Q: What are the target and the starting design, and how do they sit together?

A: The target is a DUF2017 domain-containing protein from Leucobacter, possibly just one domain of it: MRLLPLPGGGLRLRLDPDEAALLDQLVGQLIELLQGHSRTALDPDPLFASLEVGGTDERPADPALARLFPDAYEGDEEAAGFRRVTEQGLLNRKLQDAMSVTSALGLGGGPEVEDPVELEITPETLPVWVRTLTSLRLAIAARVGLEHESDHALLLHDEETRGTVLVYDWLAAILDSVLRMTPPVPEG

The starting design is a 68-residue minibinder: FKFKDLTVKQLMIVDYLLNLPPDIDESGPIYFEGRRFKNYEDFLEYAREELGPHFEDVIKLVRRLSRR

The two are predicted to dock like this:
Amino acid sequence: MRLLPLPGGGLRLRLDPDEAALLDQLVGQLIELLQGHSRTALDPDPLFASLEVGGTDERPADPALARLFPDAYEGDEEAAGFRRVTEQGLLNRKLQDAMSVTSALGLGGGPEVEDPVELEITPETLPVWVRTLTSLRLAIAARVGLEHESDHALLLHDEETRGTVLVYDWLAAILDSVLRMTPPVPEG
Amino acid sequence: FKFKDLTVKQLMIVDYLLNLPPDIDESGPIYFEGRRFKNYEDFLEYAREELGPHFEDVIKLVRRLSRR
Repeated sequence: MRLLPLPGGGLRLRLDPDEAALLDQLVGQLIELLQGHSRTALDPDPLFASLEVGGTDERPADPALARLFPDAYEGDEEAAGFRRVTEQGLLNRKLQDAMSVTSALGLGGGPEVEDPVELEITPETLPVWVRTLTSLRLAIAARVGLEHESDHALLLHDEETRGTVLVYDWLAAILDSVLRMTPPVPEG
Repeated sequence: FKFKDLTVKQLMIVDYLLNLPPDIDESGPIYFEGRRFKNYEDFLEYAREELGPHFEDVIKLVRRLSRR
């Protein structure tokens, strides 16, 4: 991965073929996760709703969804009403952002990437990238069982989880590099 | 601050702040991880405690990204 600042305050991102394929695969999995949540929690199939299959007001069973939608909780009817409205807004933003990222990668859903991918991150698209990469990190952390600071070292030494922890760290490196090379506009 | 230095709990707070609508400060209560906060300002007091030394930089980032 390489970053080059552009004169207009934007940033050129170059991803090697393997990096581009990995990122697109992760974002695609995030999109599938979010779309599944939309169907069951916010706009469920009427048949499933009538069968009492999972509560629309209940905390998500998937640990990744629980971290991405932390306004879900048990008990209060007023809280349940708030969650439905606020959670729809969070879900729509996360989904729109993730779709924008995969579109910018331009891989067309193909698993094989032969050439490096170059794209531009502008001041207008920077928030989309920051939010999407942050969502990915939370989802990955939930699925690998990373909760406390001490978990990172343990999971990194485990052959079954090491690769996933390295991806979690790689996404942070992208975030930190992008934000370091795109400082706030002084007038802004 | 760097994203690599955030705990998962802190990352959840950052993610939540980045995704709240810009007019949330005029809304009613906020709910986060089973807790009720009276308003946005009340939630920010909680966020200040949880983010510790990162709070001011996180808020600057949220303002930069949410208002553009």

All structures and binding effects here come from computation rather than measurement. The binder's first helix lays Val8, Leu11 and Met12 against a target surface that includes Arg67, Thr134, Arg137 and Leu138. Its N-terminal loop runs past the target's Asp176, its first strand meets the target's Pro70 and Phe82, and its third helix reaches the target's Val130 and Leu179.

Q: What does F3P+T7S+Y31L do to the binder?

A: Predicted binding is weaker. In the N-terminal loop, Pro3 lacks the backbone NH of Phe3, and the hydrogen bond to the target's Asp176 disappears, as does that of neighbouring Lys4. Ser7 lets go of the target's Glu149, and Leu31, on the strand, trades the target's Tyr73 for Asp71. Any of these could contribute.

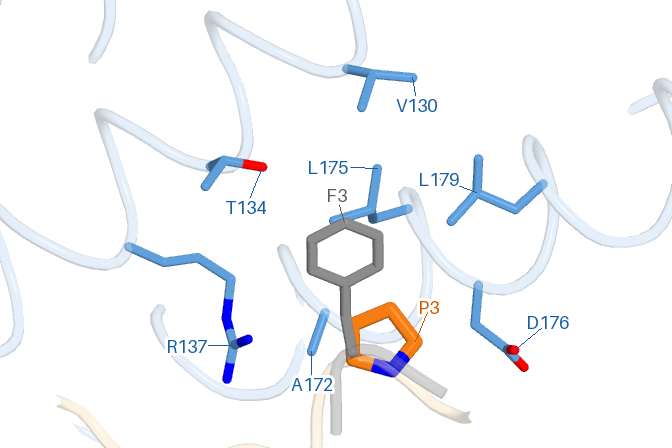
F3P near the target's Arg137, Leu175, Asp176 and Leu179, with the old side chain gray, the new one orange and target residues blue. Here and below, any dashes link polar atoms that lie close in one sampled model; the text goes by what most predictions agree on, which may be fewer bonds.

Q: How about L18N+I30L+L61F?

A: Computed binding hardly moves. In the first helix, the polar Asn18 only grazes the target's Arg131, where Leu18 rests against it. Leu30 loses a faint strand contact with the target's Phe82, while the larger Phe61 in the third helix reaches the target's Val130 as well as Leu179. Gains and losses may cancel, and the starting design remains the current lead.

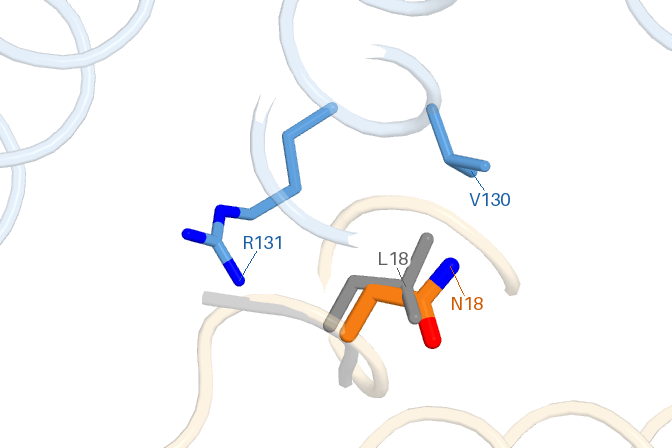
L18N beside the target's Val130 and Arg131.

Q: And L11M+Y31P+E33L?

A: This mutant is expected to be a weaker binder. Met11 reaches the target's Tyr168 but leaves Thr134. Pro31, a poor fit for most strands, gives up the target's Tyr73 and Ala79. Just past the strand, Leu33 keeps the backbone hydrogen bond to the target's Pro70, so the other two mutations are likelier causes.

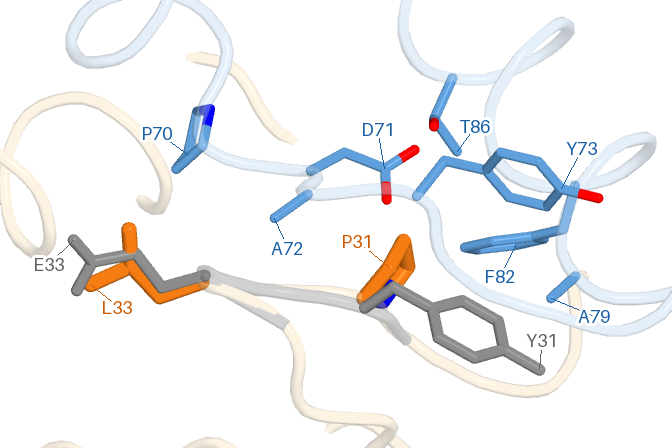
Y31P and E33L with the target's Pro70, Asp71, Tyr73, Ala79 and Phe82.

Q: What happens with Y31T+R64I+R68S?

A: The result is a predicted loss. Thr31 touches only the target's Glu74, leaving the patch of Tyr73, Ala79 and Phe82 that the tyrosine ring covers. In the third helix, Ile64 cannot make the side-chain hydrogen bonds that Arg64 offers the target's Thr182. Ser68, at the binder's tip, only brushes the target. The lost ring and lost hydrogen bonds are both plausible costs.

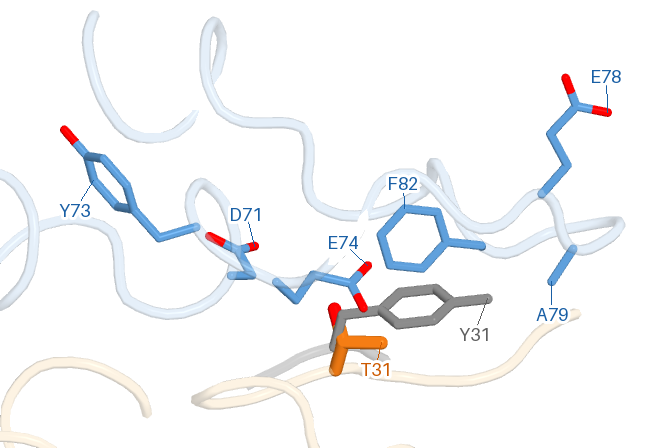
Y31T among the target's Tyr73, Glu74, Ala79 and Phe82.

Q: Where does K2R+D15G+Y31W land?

A: Predicted binding is about level with the current lead. Arg2, positively charged like lysine, still lies against the target's Asp176, and Trp31 keeps an aromatic ring on the target's Ala79 and Phe82. Gly15 gives up the first helix's salt bridge to the target's Lys94, so that bridge is either dispensable or offset by the other mutations.

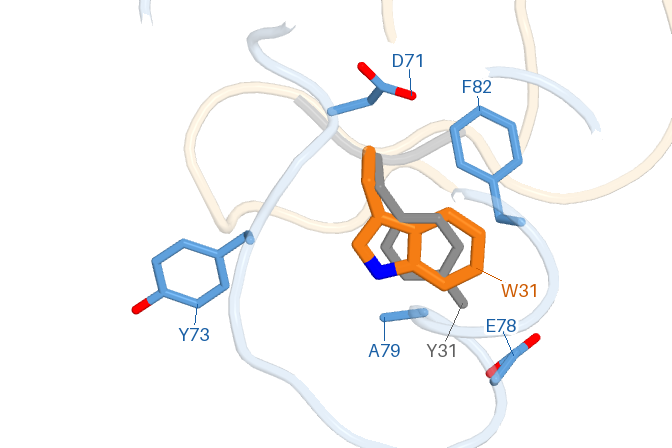
Y31W with the target's Tyr73, Glu78, Ala79 and Phe82.

Q: What about L11Y+F32P?

A: Computed binding goes down sharply. Tyr11 meets the same target residues as leucine, Thr134, Arg137 and Leu138, but the binder's Phe3 loses its hydrogen bond to Arg137, perhaps because the bulkier ring crowds the site. Pro32 retains little of the phenylalanine's contact with the target's Pro70 and may distort the strand. Neither mutation can be blamed alone.

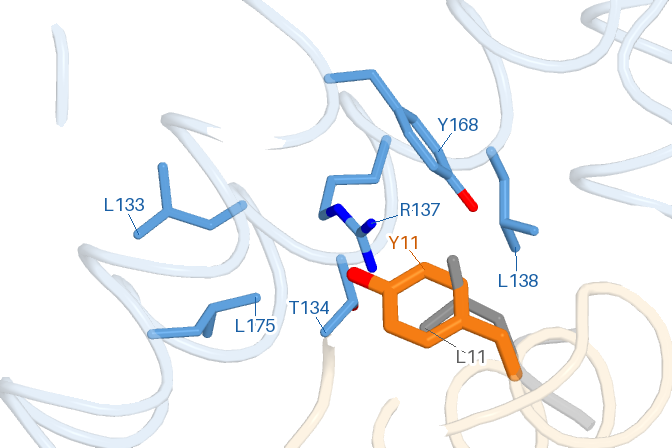
L11Y against the target's Thr134, Arg137 and Leu138.

Q: How does L11N+E33I fare?

A: Predicted binding is weaker. Asn11 only skims the target's Thr134, Arg137 and Leu138, while Ile33 preserves the backbone bond to the target's Pro70. A small polar amide probably makes a poor substitute for leucine on this largely nonpolar surface.

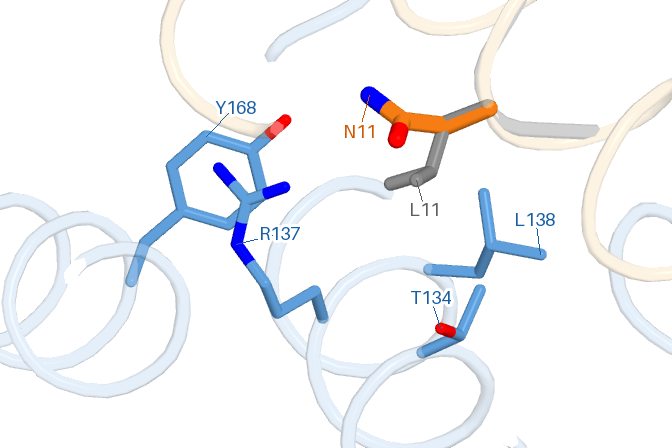
L11N near the target's Thr134, Arg137, Leu138 and Tyr168.

Q: And K2R+P22S+R67G?

A: This is a predicted gain, and the mutant becomes the current lead. Arg2 sits against the target's Asp176 as lysine does, and the binder's loop positions 22 and 67 have no steady target contact before or after. The binder's Arg64 adds some packing on the target's Thr182, but the contacts don't really explain the gain.

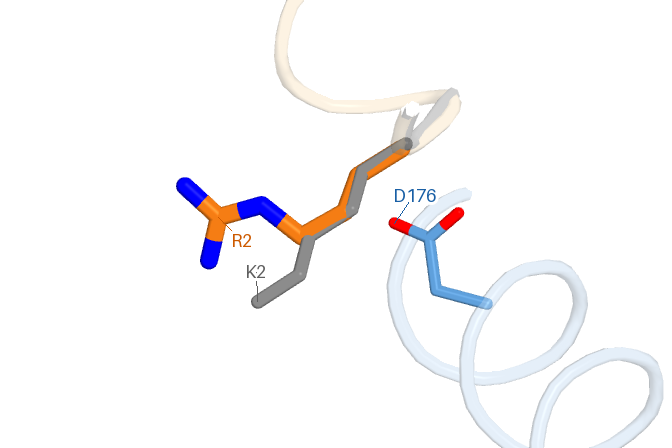
K2R beside the target's Asp176.

Q: On that background, what does F3V+L11M+Y31F do?

A: Computed binding is essentially unchanged, so the current lead stays. Val3 keeps the backbone bond to the target's Asp176 but loses Arg137 and Leu179, and Met11 again leaves the target's Thr134. Phe31 spreads across the target's Asp71, Tyr73, Ala79, Phe82 and Arg83, which may compensate. It suggests that the ring matters more here than the tyrosine hydroxyl.

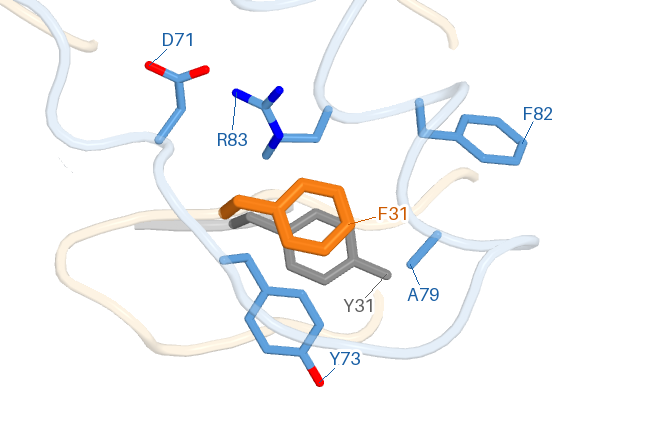
Y31F with the target's Asp71, Tyr73, Ala79, Phe82 and Arg83.

Q: What comes of R2N+D15W+L65V?

A: The mutant is expected to be a weaker binder. Trp15 replaces the salt bridge to the target's Lys94 with broad packing and a hydrogen bond to Ser135, yet the binder's Phe3, Val8 and Tyr16 each lose a contact. Since glycine is tolerated at 15 in another mutant, crowding seems a likelier problem than the missing charge. Asn2 also removes a positive charge beside the target's Asp176, and the shorter Val65 in the third helix misses the target's Leu126.

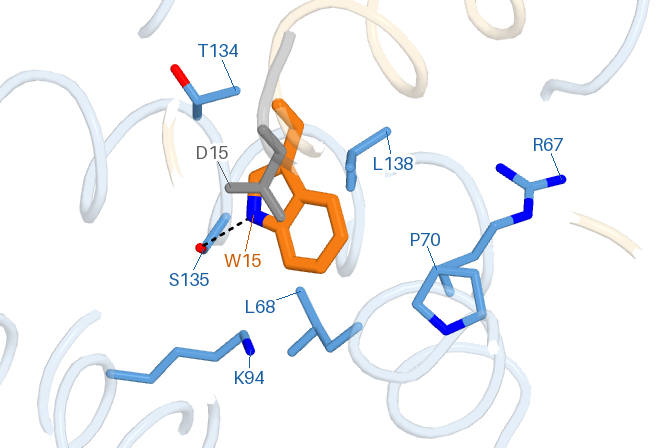
D15W among the target's Leu68, Pro70, Lys94, Thr134, Ser135 and Leu138.

Q: How about L11P+L18R?

A: The predicted loss is large. The mutant has no reliable placement on the target, so its contacts can't be described. Proline at 11 probably disrupts the first helix, and Arg18 would bring a positive charge to where leucine meets the target's Arg131. Either could be responsible.

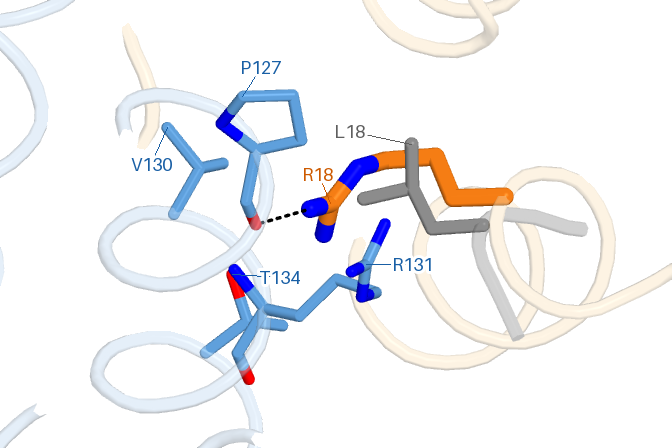
L18R with the target's Pro127, Val130, Arg131 and Thr134.

Q: What does E33D+H54F give?

A: Predicted binding holds about steady. Asp33 keeps the bond to the target's Pro70, which uses the backbone and so needs no particular side chain. Position 54, in the third helix, makes no lasting target contact as histidine or phenylalanine.

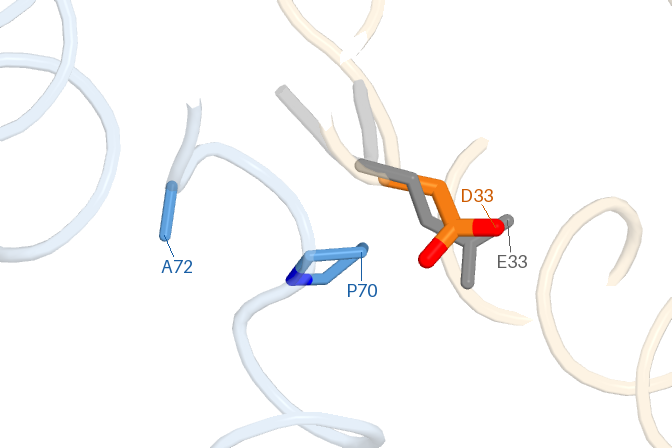
E33D near the target's Pro70 and Ala72.

Q: And E33D+F55Y?

A: There is no clear change in computed binding, and the current lead stands. Asp33 again bonds to the backbone of the target's Pro70, and the added hydroxyl at 55, in the third helix, finds no steady partner on the target.

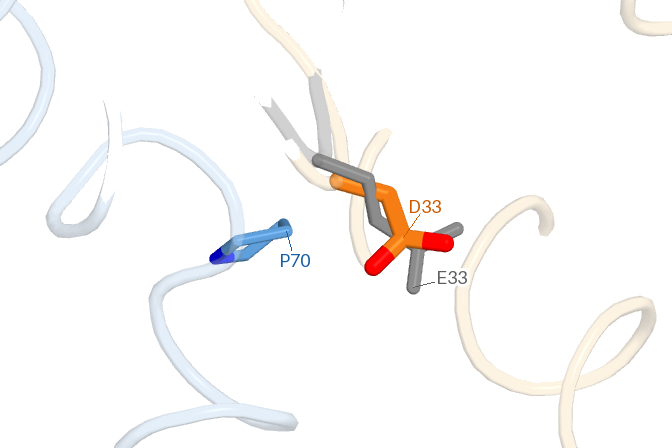
E33D beside the target's Pro70.

Q: What happens with L11M+L20I+E33D?

A: Computed binding goes down. Met11 once more leaves the target's Thr134, and Ile20, in the loop after the first helix, loses Leu20's backbone hydrogen bond to the target's Arg93. Asp33 holds its usual bond. That Arg93 bond also vanishes in E33D+H54F without a predicted cost, so methionine's different shape may matter, though nothing isolates it.

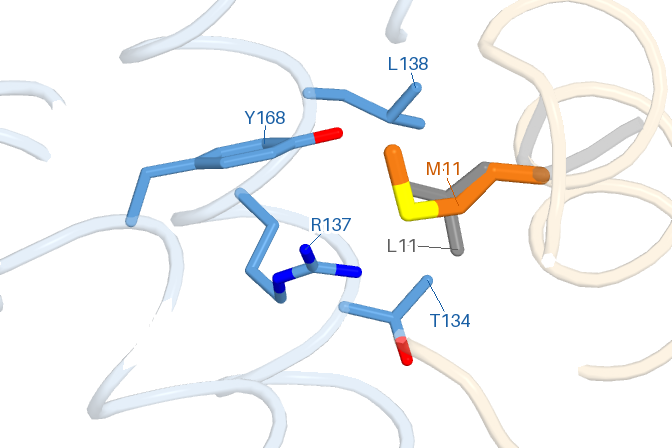
L11M with the target's Thr134, Arg137, Leu138 and Tyr168.

Q: How does F1M+E33D do?

A: Predicted binding is stronger, making this the current lead. Neither phenylalanine nor methionine at the N-terminus steadily touches the target, and Asp33 keeps the same bond to the target's Pro70. The binder's Leu20 and Arg64 even lose contacts, so the interface offers no explanation. E33D brings no predicted gain in its other combinations, which points tentatively to F1M or the pairing.

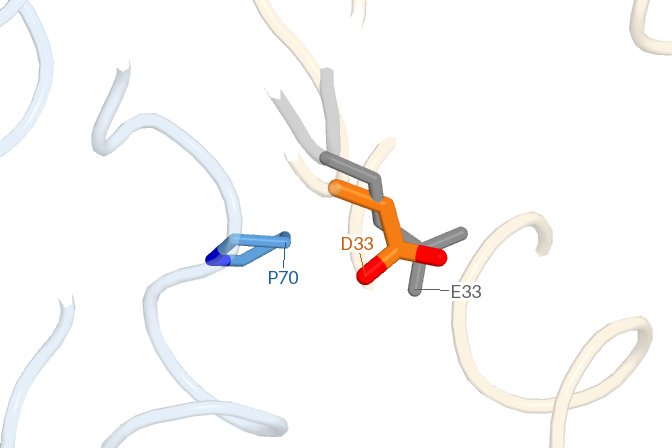
E33D next to the target's Pro70.

Q: And V8I+Y16D+R64H?

A: This comes out as a predicted loss. Ile8 keeps the target's Arg67 and Leu146 and adds Glu147. Further along the first helix, the short, charged Asp16 abandons the tyrosine's contacts with the target's Pro70 and Leu90. His64 touches the target's Val185 but, like isoleucine, forms no hydrogen bond to Thr182. The mutations at 16 and 64 are the likelier causes.

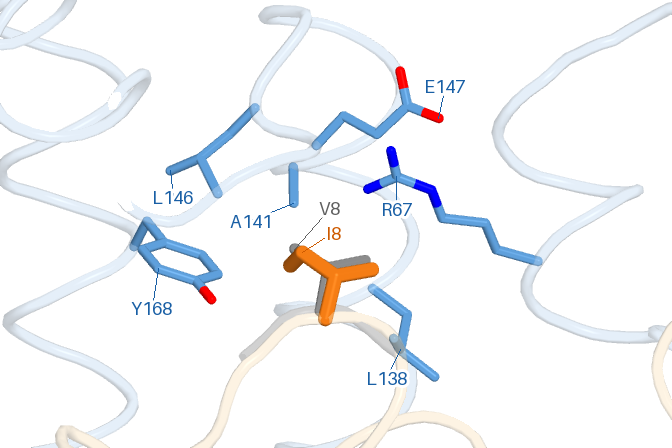
V8I near the target's Arg67, Leu146 and Glu147.

Q: Which design is best overall?

A: The one carrying F1M+K2R+P22S+E33D+R67G: MRFKDLTVKQLMIVDYLLNLPSDIDESGPIYFDGRRFKNYEDFLEYAREELGPHFEDVIKLVRRLSGR

It is expected to be a much stronger binder than the start, and its interface is modelled with confidence. The original central contacts remain, and the binder's Tyr31 and Arg36 now form a hydrogen bond and a salt bridge, respectively, with the target's Glu78.

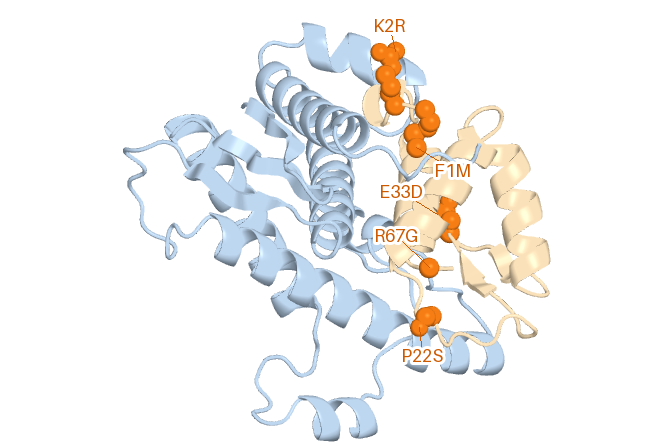
The whole final complex, with the target pale blue, the binder pale orange and side chains that differ from the start as orange spheres.

Q: What does this target want from a binder?

A: The predictions favor leucine at binder position 11, against the target's Thr134, Arg137 and Leu138, and an aromatic ring at 31, over the target's Ala79 and Phe82. They also favor keeping Tyr16 and Phe32 on the target's Pro70, Arg64 bonded to the target's Thr182, and a positive residue at 2 beside the target's Asp176. Backbone hydrogen bonds run from binder positions 3 and 4 to that aspartate and from 33 to Pro70, where glutamate and aspartate both serve.

They disfavor proline in the contacting loop, helix and strand, a polar or bulky residue at 11, a non-aromatic one at 31, and tryptophan at 15. Every mutant combines mutations, so these preferences are inferences. The predicted gains come from keeping the central contacts while changing the edges, for reasons the contacts leave open.